Client: Two sequences to begin with, the target first.
Target, archaeal 50S ribosomal protein L35Ae: MPKKIEAWIVNFRLGGKRVYPKQLILKVKDEYEKDADPNKMLGSRVEIPWIHETFIGKITKKHGKHHWLATFRKGLPGQVLGHTVYIYLRD
Starting binder, a 76-residue minibinder: SFREIERIVRRDFRRLGYRVKIARIKGRLNVELTDKEGEPYYLWFLYKKNGNRMEFFFPKEKREEFKDILEKLKRQ

This is the structural model for those sequences.
């Protein structure tokens, strides 16, 4: 059974003057930092429960020292900023 | 306004040595600051339409370094 941890949605991935609507920058919540093993994080399923659907994606790479990049199947509404993502760590 | 905040953010954080990326997303001004070592930091500013209040999100480990810029932004 995969361990479920939580992260903050800090921002969308930004280009020059544009936004990548399927890509989020995440920061694992402080209480889960010890659980965020890089070997388990990469490729892990991520979910954002929303009003009419759950957005599904995966952790694609480490982003700086303190963040993770997640890529989703479809573009996300801007309202997701500041909300929680659930990360299902690979066993 | 977001235009004035954008001008100050680009000017002053570049003077501190950061590369600056800015985007407007869902009523927020979203900022990525990248230091010379490639480490990203994130800020965003929320403008409440009916209250005309600005709320900041910023990395608190940078509080002292960013202090003067943040005070300038609060006056906007």
């Amino acid at each position: 059974m995969p361990k479920k941890i939580e992260a903050w949605i800090v921002n969308f991935r930004l280009g020059g003057k544009r936004v990548y609507p399927k890509q989020l920058i995440l920061k694992v919540k402080d209480e889960y930092e010890k659980d965020a093993d890089p070997n388990k994080m990469l490729g892990s399923r991520v979910e954002i429960p929303w009003i009419h659907e759950t957005f599904i994606g995966k952790i694609t790479k480490k982003h700086g020292k303190h963040h993770w990049l997640a890529t989703f199947r479809k573009g996300l509404p801007g309202q997701v900023l500041g909300h929680t993502v659930y990360i299902y760590l690979r066993d | 306004s977001f235009r004035e905040i954008e001008r100050i953010v680009r000017r002053d954080f570049r003077r501190l040595g950061y590369r600056v990326k800015i985007a407007r997303i869902k009523g927020r001004l979203n900022v990525e600051l990248t230091d010379k070592e490639g480490e990203p930091y994130y800020l965003w500013f929320l403008y409440k339409k009916n209250g005309n209040r600005m709320e900041f999100f910023f990395p608190k480990e940078k509080r002292e370094e960013f202090k003067d810029i943040l005070e300038k932004l609060k006056r906007q």
Where on the target does this binder sit?

Consultant: Across strand residues Trp8 to Phe12, the loop from Leu14 to Val19, the stretch from His63 to His67, and Gly78 to Gly82. The binder meets them mostly with its own strands. Structures and outcomes alike are computed: the binding labels express predicted interface quality, and no experiment stands behind them. The starting design is the first baseline.

Client: Does the binder bind the target better with tyrosine in place of Pro40?

Consultant: No, about the same, by prediction, so the baseline stands. Pro40, on the binder's third strand, packs against the target's Gly64. Tyr40 keeps that contact and adds His63, and nearby Glu39 gains a hydrogen bond to His66. Elsewhere, binder Lys21 loses its hydrogen bond to the backbone of Leu14, and Lys26 loses its packing on Gly78 and Gln79. These losses may offset what the larger aromatic side chain gains.

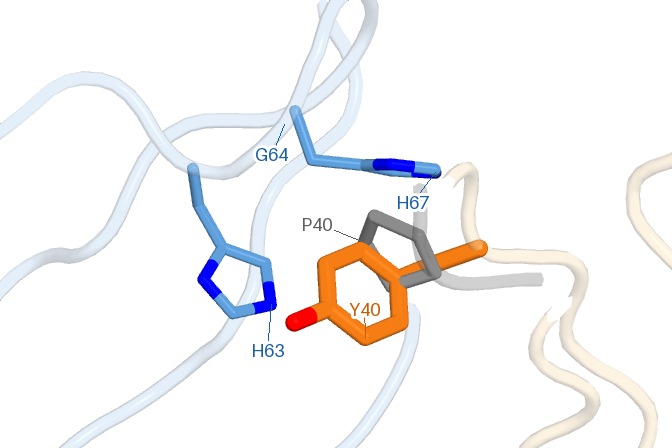
Tyrosine in place of Pro40, with the old side chain gray, the new one orange, and target residues His63, Gly64 and His67 blue. Here and below, any dashes link polar atoms that lie close in one sampled model; the discussion ignores those that don't recur across predictions.

Client: Does the variant with asparagine in place of Ile22 represent an improvement in binding to the target?

Consultant: No, a regression, by prediction, and the baseline is unchanged. Ile22 lies on the binder's first strand, at the margin of the site, with only a slight contact to the target's Gly16. With Asn22 the model no longer settles on a trustworthy placement, so there are no new contacts to read. So small an original contact does not explain the loss.

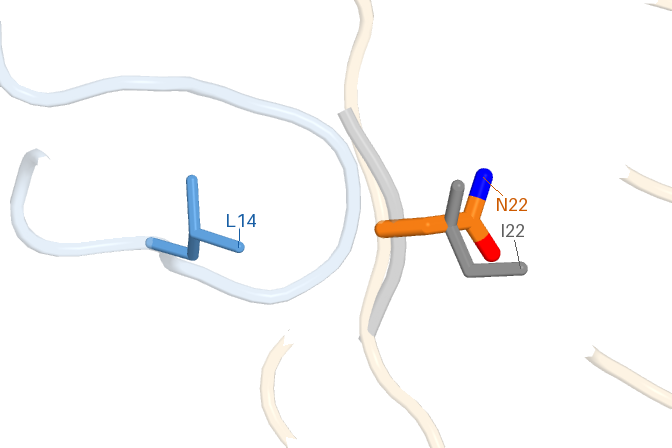
Asparagine in place of Ile22, shown with target residue Leu14.

Client: Consider alanine in place of Arg28. Does it raise, lower, or preserve binding to the target?

Consultant: It preserves predicted binding, and the baseline stays. Arg28, on the second strand, packs on the target's Leu81. Ala28 is too short to do more than graze it, but the binder's Trp44 now packs there instead. Lys21 and Lys26 lose the same contacts as in the Tyr40 variant. Trp44 covering Leu81 may be why the shorter side chain costs so little.

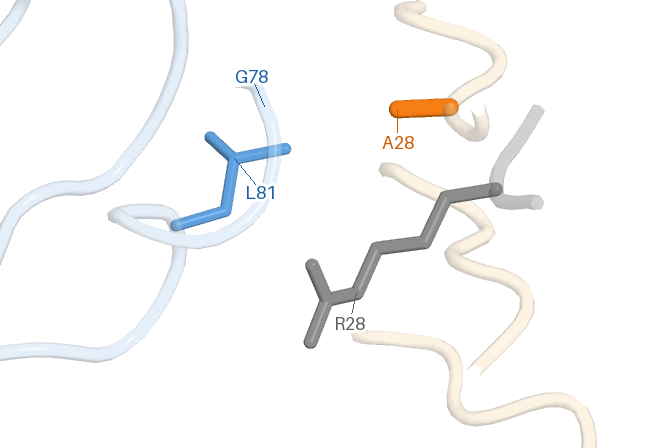
Alanine in place of Arg28, shown with target residues Gly78 and Leu81.

Client: Does the binder bind the target better with lysine in place of Ile25?

Consultant: No, worse, by prediction, so the replacement is dropped. Ile25, on the first strand, packs on the target's Phe12 and Val19, both nonpolar. The Lys25 variant has no reliably modelled position on the target. A likely reason is that a charged side chain is a poor match for that greasy pair.

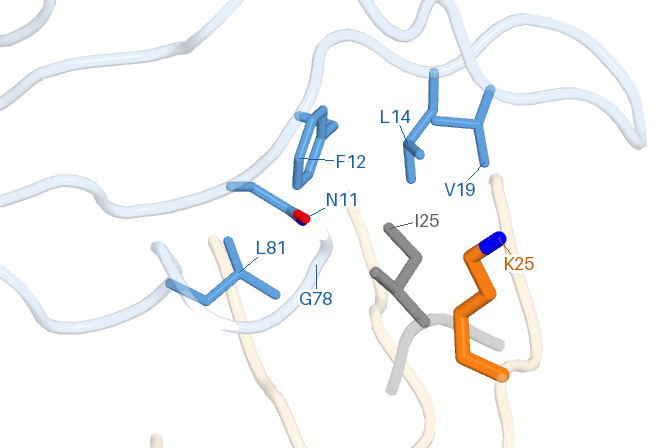
Lysine in place of Ile25, laid onto the earlier design's pose, with target residues Asn11, Phe12, Leu14, Val19, Gly78 and Leu81.

Client: Does the variant with aspartate in place of Lys26 represent an improvement in binding to the target?

Consultant: No; predicted binding is neither better nor worse, and the baseline holds. Lys26 sits in a binder loop and packs on the target's Gly78 and Gln79. Asp26 gives up Gln79 but stays against Gly78, and its side chain hydrogen-bonds to that residue's backbone. Trp44 gains packing on Leu81, while Lys21 loses its bond to the backbone of Leu14. The new hydrogen bond probably makes up for the lost contacts.

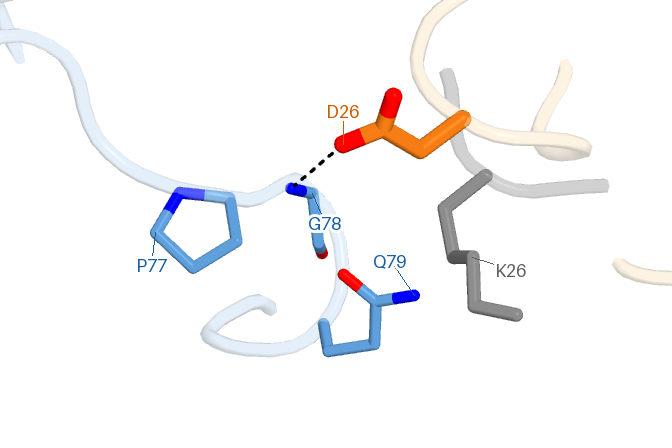
Aspartate in place of Lys26, shown with target residues Pro77, Gly78 and Gln79.

Client: Consider leucine in place of Tyr42. Does it raise, lower, or preserve binding to the target?

Consultant: It lowers predicted binding by a large margin, so the baseline keeps Tyr42. That tyrosine, on the third strand, packs on the target's Val10, Asn11, Ile25 and His67 and hydrogen-bonds to His63. With Leu42 the predicted complex loses its definition. Leucine's side chain cannot form hydrogen bonds, which plausibly matters in a spot with polar neighbors.

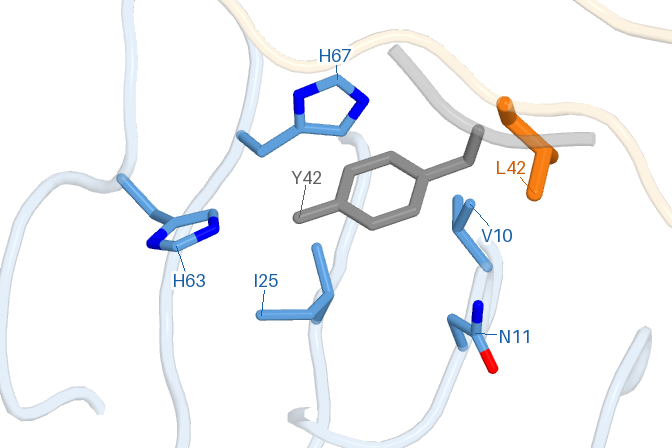
Leucine in place of Tyr42, laid onto the earlier design's pose, with target residues Val10, Asn11, Ile25, His63 and His67.

Client: Does the binder bind the target better with methionine in place of Arg28?

Consultant: No, worse, by prediction, and the baseline remains. Arg28's packing on the target's Leu81 gives way to a variant the model cannot place with any assurance. Losing the positive charge is not a sufficient reason, since alanine loses it too and holds level. The contacts leave this one unexplained.

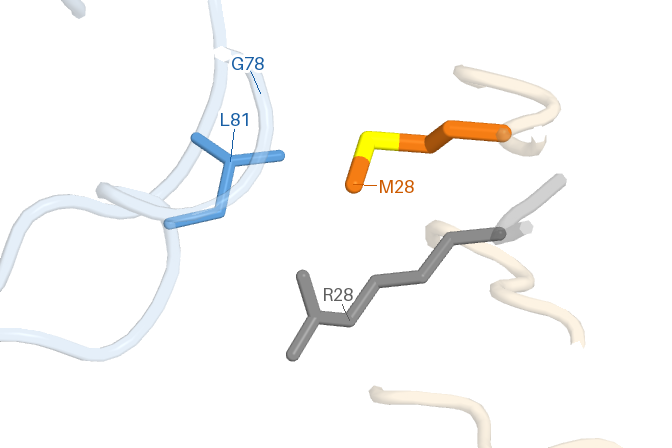
Methionine in place of Arg28, shown with target residues Gly78 and Leu81.

Client: Does the variant with lysine in place of Glu39 represent an improvement in binding to the target?

Consultant: No, a regression, and a large one by prediction; Glu39 stays in the baseline. On the third strand, Glu39 packs on the target's Gly64 and Lys65, and its side chain hydrogen-bonds to the backbone of Lys65. Lys39 leaves no dependable model of the complex. The probable reason is charge: an acid suits the neighborhood of Lys65, whereas a second lysine is repelled.

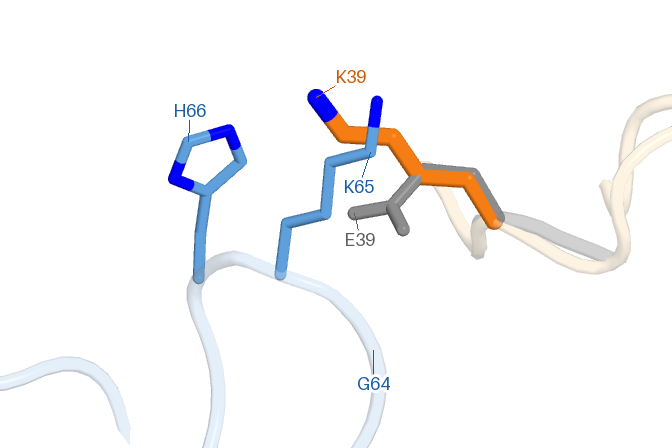
Lysine in place of Glu39, laid onto the earlier design's pose, with target residues Gly64, Lys65 and His66.

Client: Consider tyrosine in place of Lys26. Does it raise, lower, or preserve binding to the target?

Consultant: It preserves predicted binding, leaving the baseline as it is. Tyr26 packs on the same two target residues as Lys26, Gly78 and Gln79. Lys21 loses its packing on Gly15 and its hydrogen bond to the backbone of Leu14. The unchanged contacts at the loop itself fit the level result.

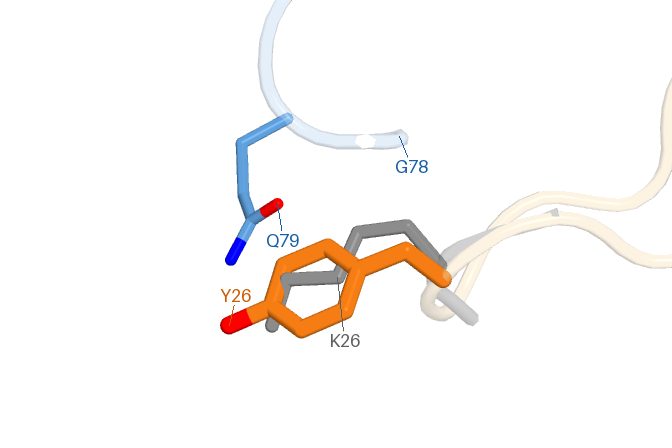
Tyrosine in place of Lys26, shown with target residues Gly78 and Gln79.

Client: Does the binder bind the target better with leucine in place of Asn30?

Consultant: Yes, better, by prediction, and this variant becomes the baseline. Asn30, on the second strand, packs only on the target's Asn11. Leu30 instead packs on Phe12, Leu14 and Val19. The backbone of binder Leu43 also gains a hydrogen bond to Asn11, and Trp44 packs on Leu81, though Lys21 loses contacts with Leu14 and Gly15, and Ile25 with Val19. A nonpolar side chain among nonpolar neighbors is the likely source of the gain.

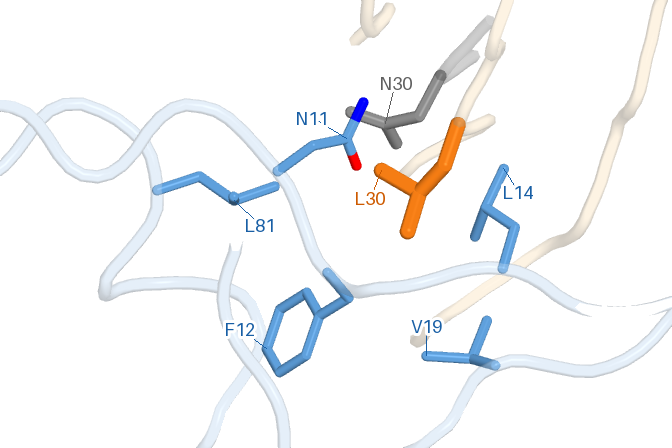
Leucine in place of Asn30, shown with target residues Asn11, Phe12, Leu14, Val19 and Leu81.

Client: Now, with Leu30 in the baseline, does the variant with lysine in place of Glu32 represent an improvement in binding to the target?

Consultant: No, a regression, by prediction, so Glu32 stays. It sits on the second strand, lightly touching the target's Leu14 and His63. Lys32 keeps only the faint touch on Leu14. Histidine can carry positive charge, so an acid is probably the better neighbor for His63.

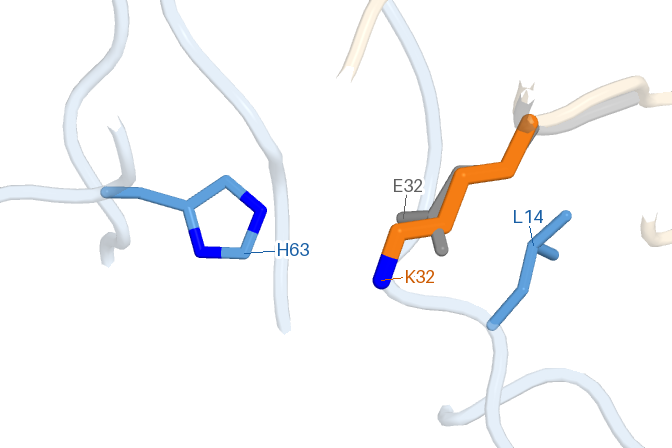
Lysine in place of Glu32, shown with target residues Leu14 and His63.

Client: Consider glutamate in place of Ile22. Does it raise, lower, or preserve binding to the target?

Consultant: It preserves predicted binding, and the Leu30 baseline carries on. Ile22 only brushes the target's Gly16 and Lys17; Glu22 does the same and reaches Leu14 just as lightly. Contacts this weak fit a neutral result, but they do not show why asparagine fares worse here on the earlier baseline.

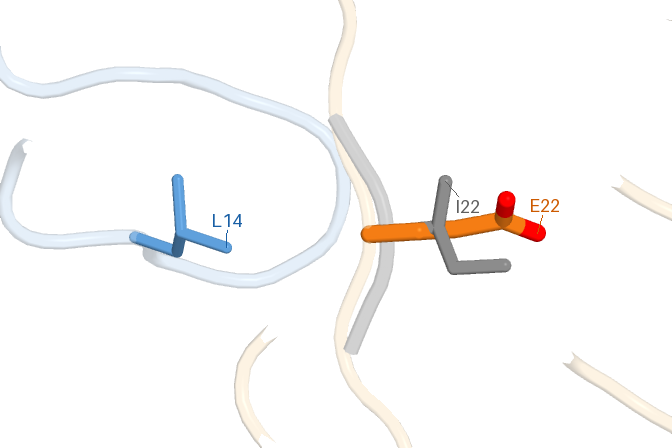
Glutamate in place of Ile22, shown with target residue Leu14.

Client: Does the binder bind the target better with isoleucine in place of Glu32?

Consultant: No, far worse, by prediction, and the baseline retains Glu32. The light contacts with the target's Leu14 and His63 are replaced by no firm prediction at all. Like lysine, isoleucine removes the acid near His63, which may be what hurts, though the contacts do not explain why this loss is larger.

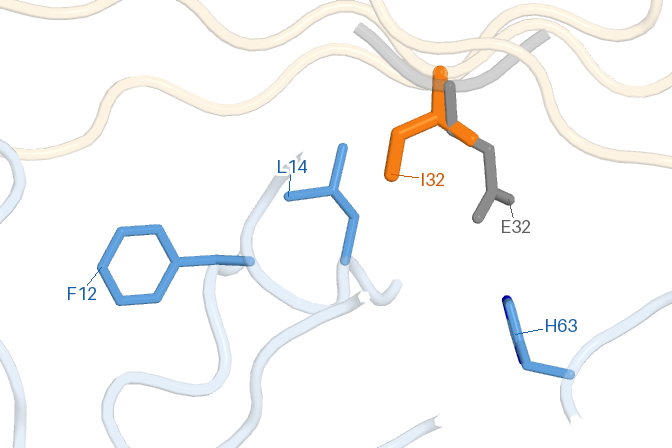
Isoleucine in place of Glu32, laid onto the earlier design's pose, with target residues Phe12, Leu14 and His63.

Client: Does the variant with tyrosine in place of Val31 represent an improvement in binding to the target?

Consultant: No, a regression, by prediction; Val31 stays. Its backbone, on the second strand, hydrogen-bonds to the target's Asn11, and Tyr31 keeps that bond. Around it, Ala23 gains packing on Leu14, Tyr41 on His66 and Phe57 on Trp8. Against that, Leu30 loses Val19, and Leu43 loses its backbone bond to Asn11. The much bulkier side chain may disturb its neighbors.

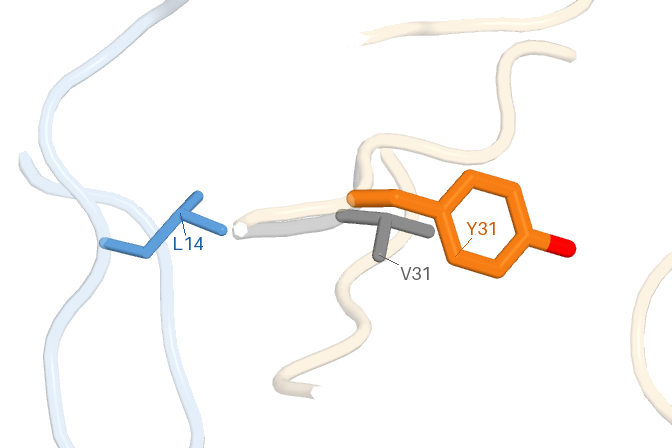
Tyrosine in place of Val31, shown with target residue Leu14.

Client: Consider asparagine in place of Tyr42. Does it raise, lower, or preserve binding to the target?

Consultant: It raises predicted binding, so Asn42 joins Leu30 in the baseline. Tyr42's packing on the target's Ile25 and His67 goes, as does its bond to His63. Asn42 still packs on Val10 and Asn11, and hydrogen-bonds to Asn11. Meanwhile Glu32 picks up a hydrogen bond to His63, Pro40 packs on His63, and Ile25 packs on Val19; Leu43 loses its backbone bond to Asn11. Asparagine is polar, like the target residue it meets, which probably helps.

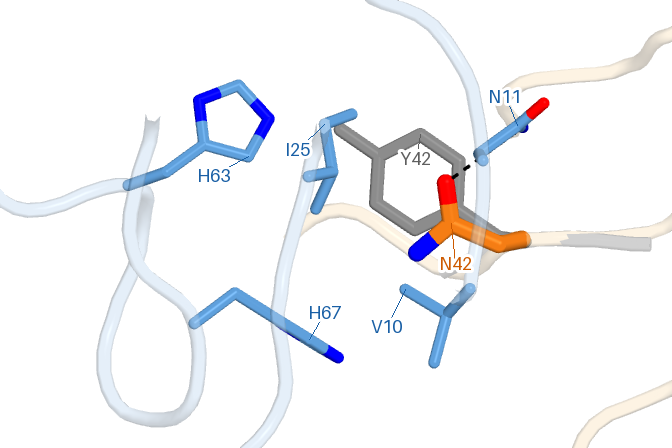
Asparagine in place of Tyr42, shown with target residues Val10, Asn11, Ile25, His63 and His67.

Client: With Leu30 and Asn42 both in place, does the binder bind the target better with tyrosine in place of Pro40?

Consultant: Yes, better, by prediction, and Tyr40 enters the baseline. Pro40 and Tyr40 both pack on the target's His63 and Gly64. Glu39 gains packing on His66 but loses it on Gly64, and Trp44 loses a hydrogen bond to the backbone of Val10. An aromatic ring suits a histidine neighbor, but the contacts do not show why the same replacement is neutral in the starting design.

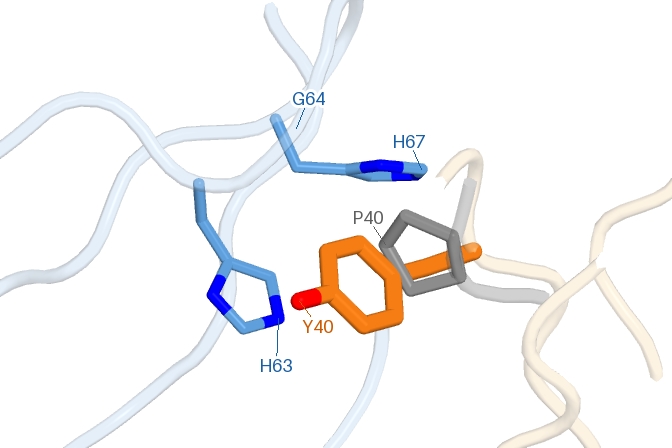
Tyrosine in place of Pro40, shown with target residues His63, Gly64 and His67.

Client: Does the variant with proline in place of Trp44 represent an improvement in binding to the target?

Consultant: No, a regression, and a large one by prediction; Trp44 stays. On the third strand, it packs on the target's Val10, Leu81 and Gly82. Pro44 only skims Val10, Asn11 and Leu81. Arg28 gains a hydrogen bond to the backbone of Gly78, evidently not enough to compensate. Proline is much smaller, so it probably leaves too much of that surface uncovered.

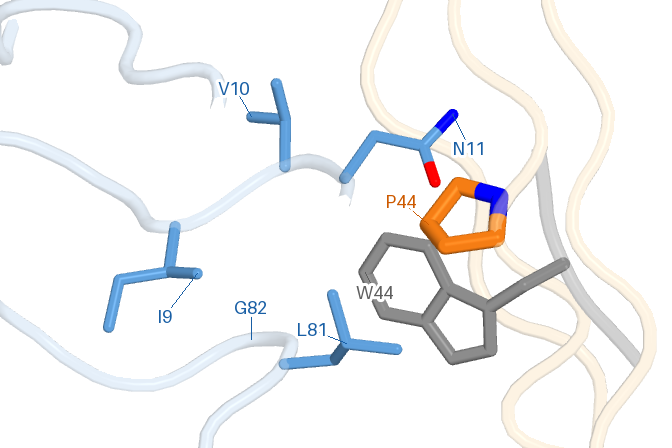
Proline in place of Trp44, shown with target residues Ile9, Val10, Asn11, Leu81 and Gly82.

Client: Which design is the overall best, then?

Consultant: The one carrying Leu30, Asn42 and Tyr40, predicted to be far better than the start.
Final binder: SFREIERIVRRDFRRLGYRVKIARIKGRLLVELTDKEGEYYNLWFLYKKNGNRMEFFFPKEKREEFKDILEKLKRQ

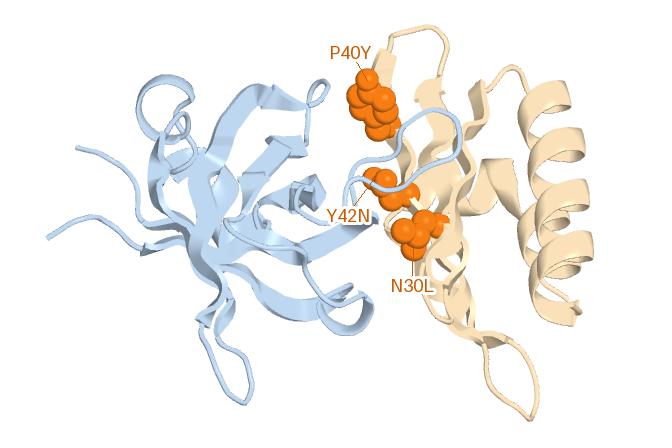
The whole final complex, target pale blue and binder pale orange, with the side chains that differ from the start as orange spheres.

Client: What does this target want from a binder?

Consultant: The predictions favor nonpolar side chains at binder positions 25 and 30, facing Phe12, Leu14 and Val19; lysine at 25 is disfavored. They favor acids at 39, beside Lys65 and His66, and at 32, beside His63. Position 42 favors a side chain that can hydrogen-bond: asparagine over tyrosine, with leucine far behind, though leucine is tried only in the starting design. Position 44 favors a broad aromatic over Val10, Leu81 and Gly82. Tyrosine at 40 is favored only once Leu30 and Asn42 are present.

Position 26 tolerates varied chemistry. Positions 22 and 28 are less predictable: glutamate and alanine respectively are accepted, asparagine and methionine are not, and the contacts do not say why. What to avoid, on these predictions, is positive charge near Lys65 or His63, loss of the large ring at 44, and added bulk at 31.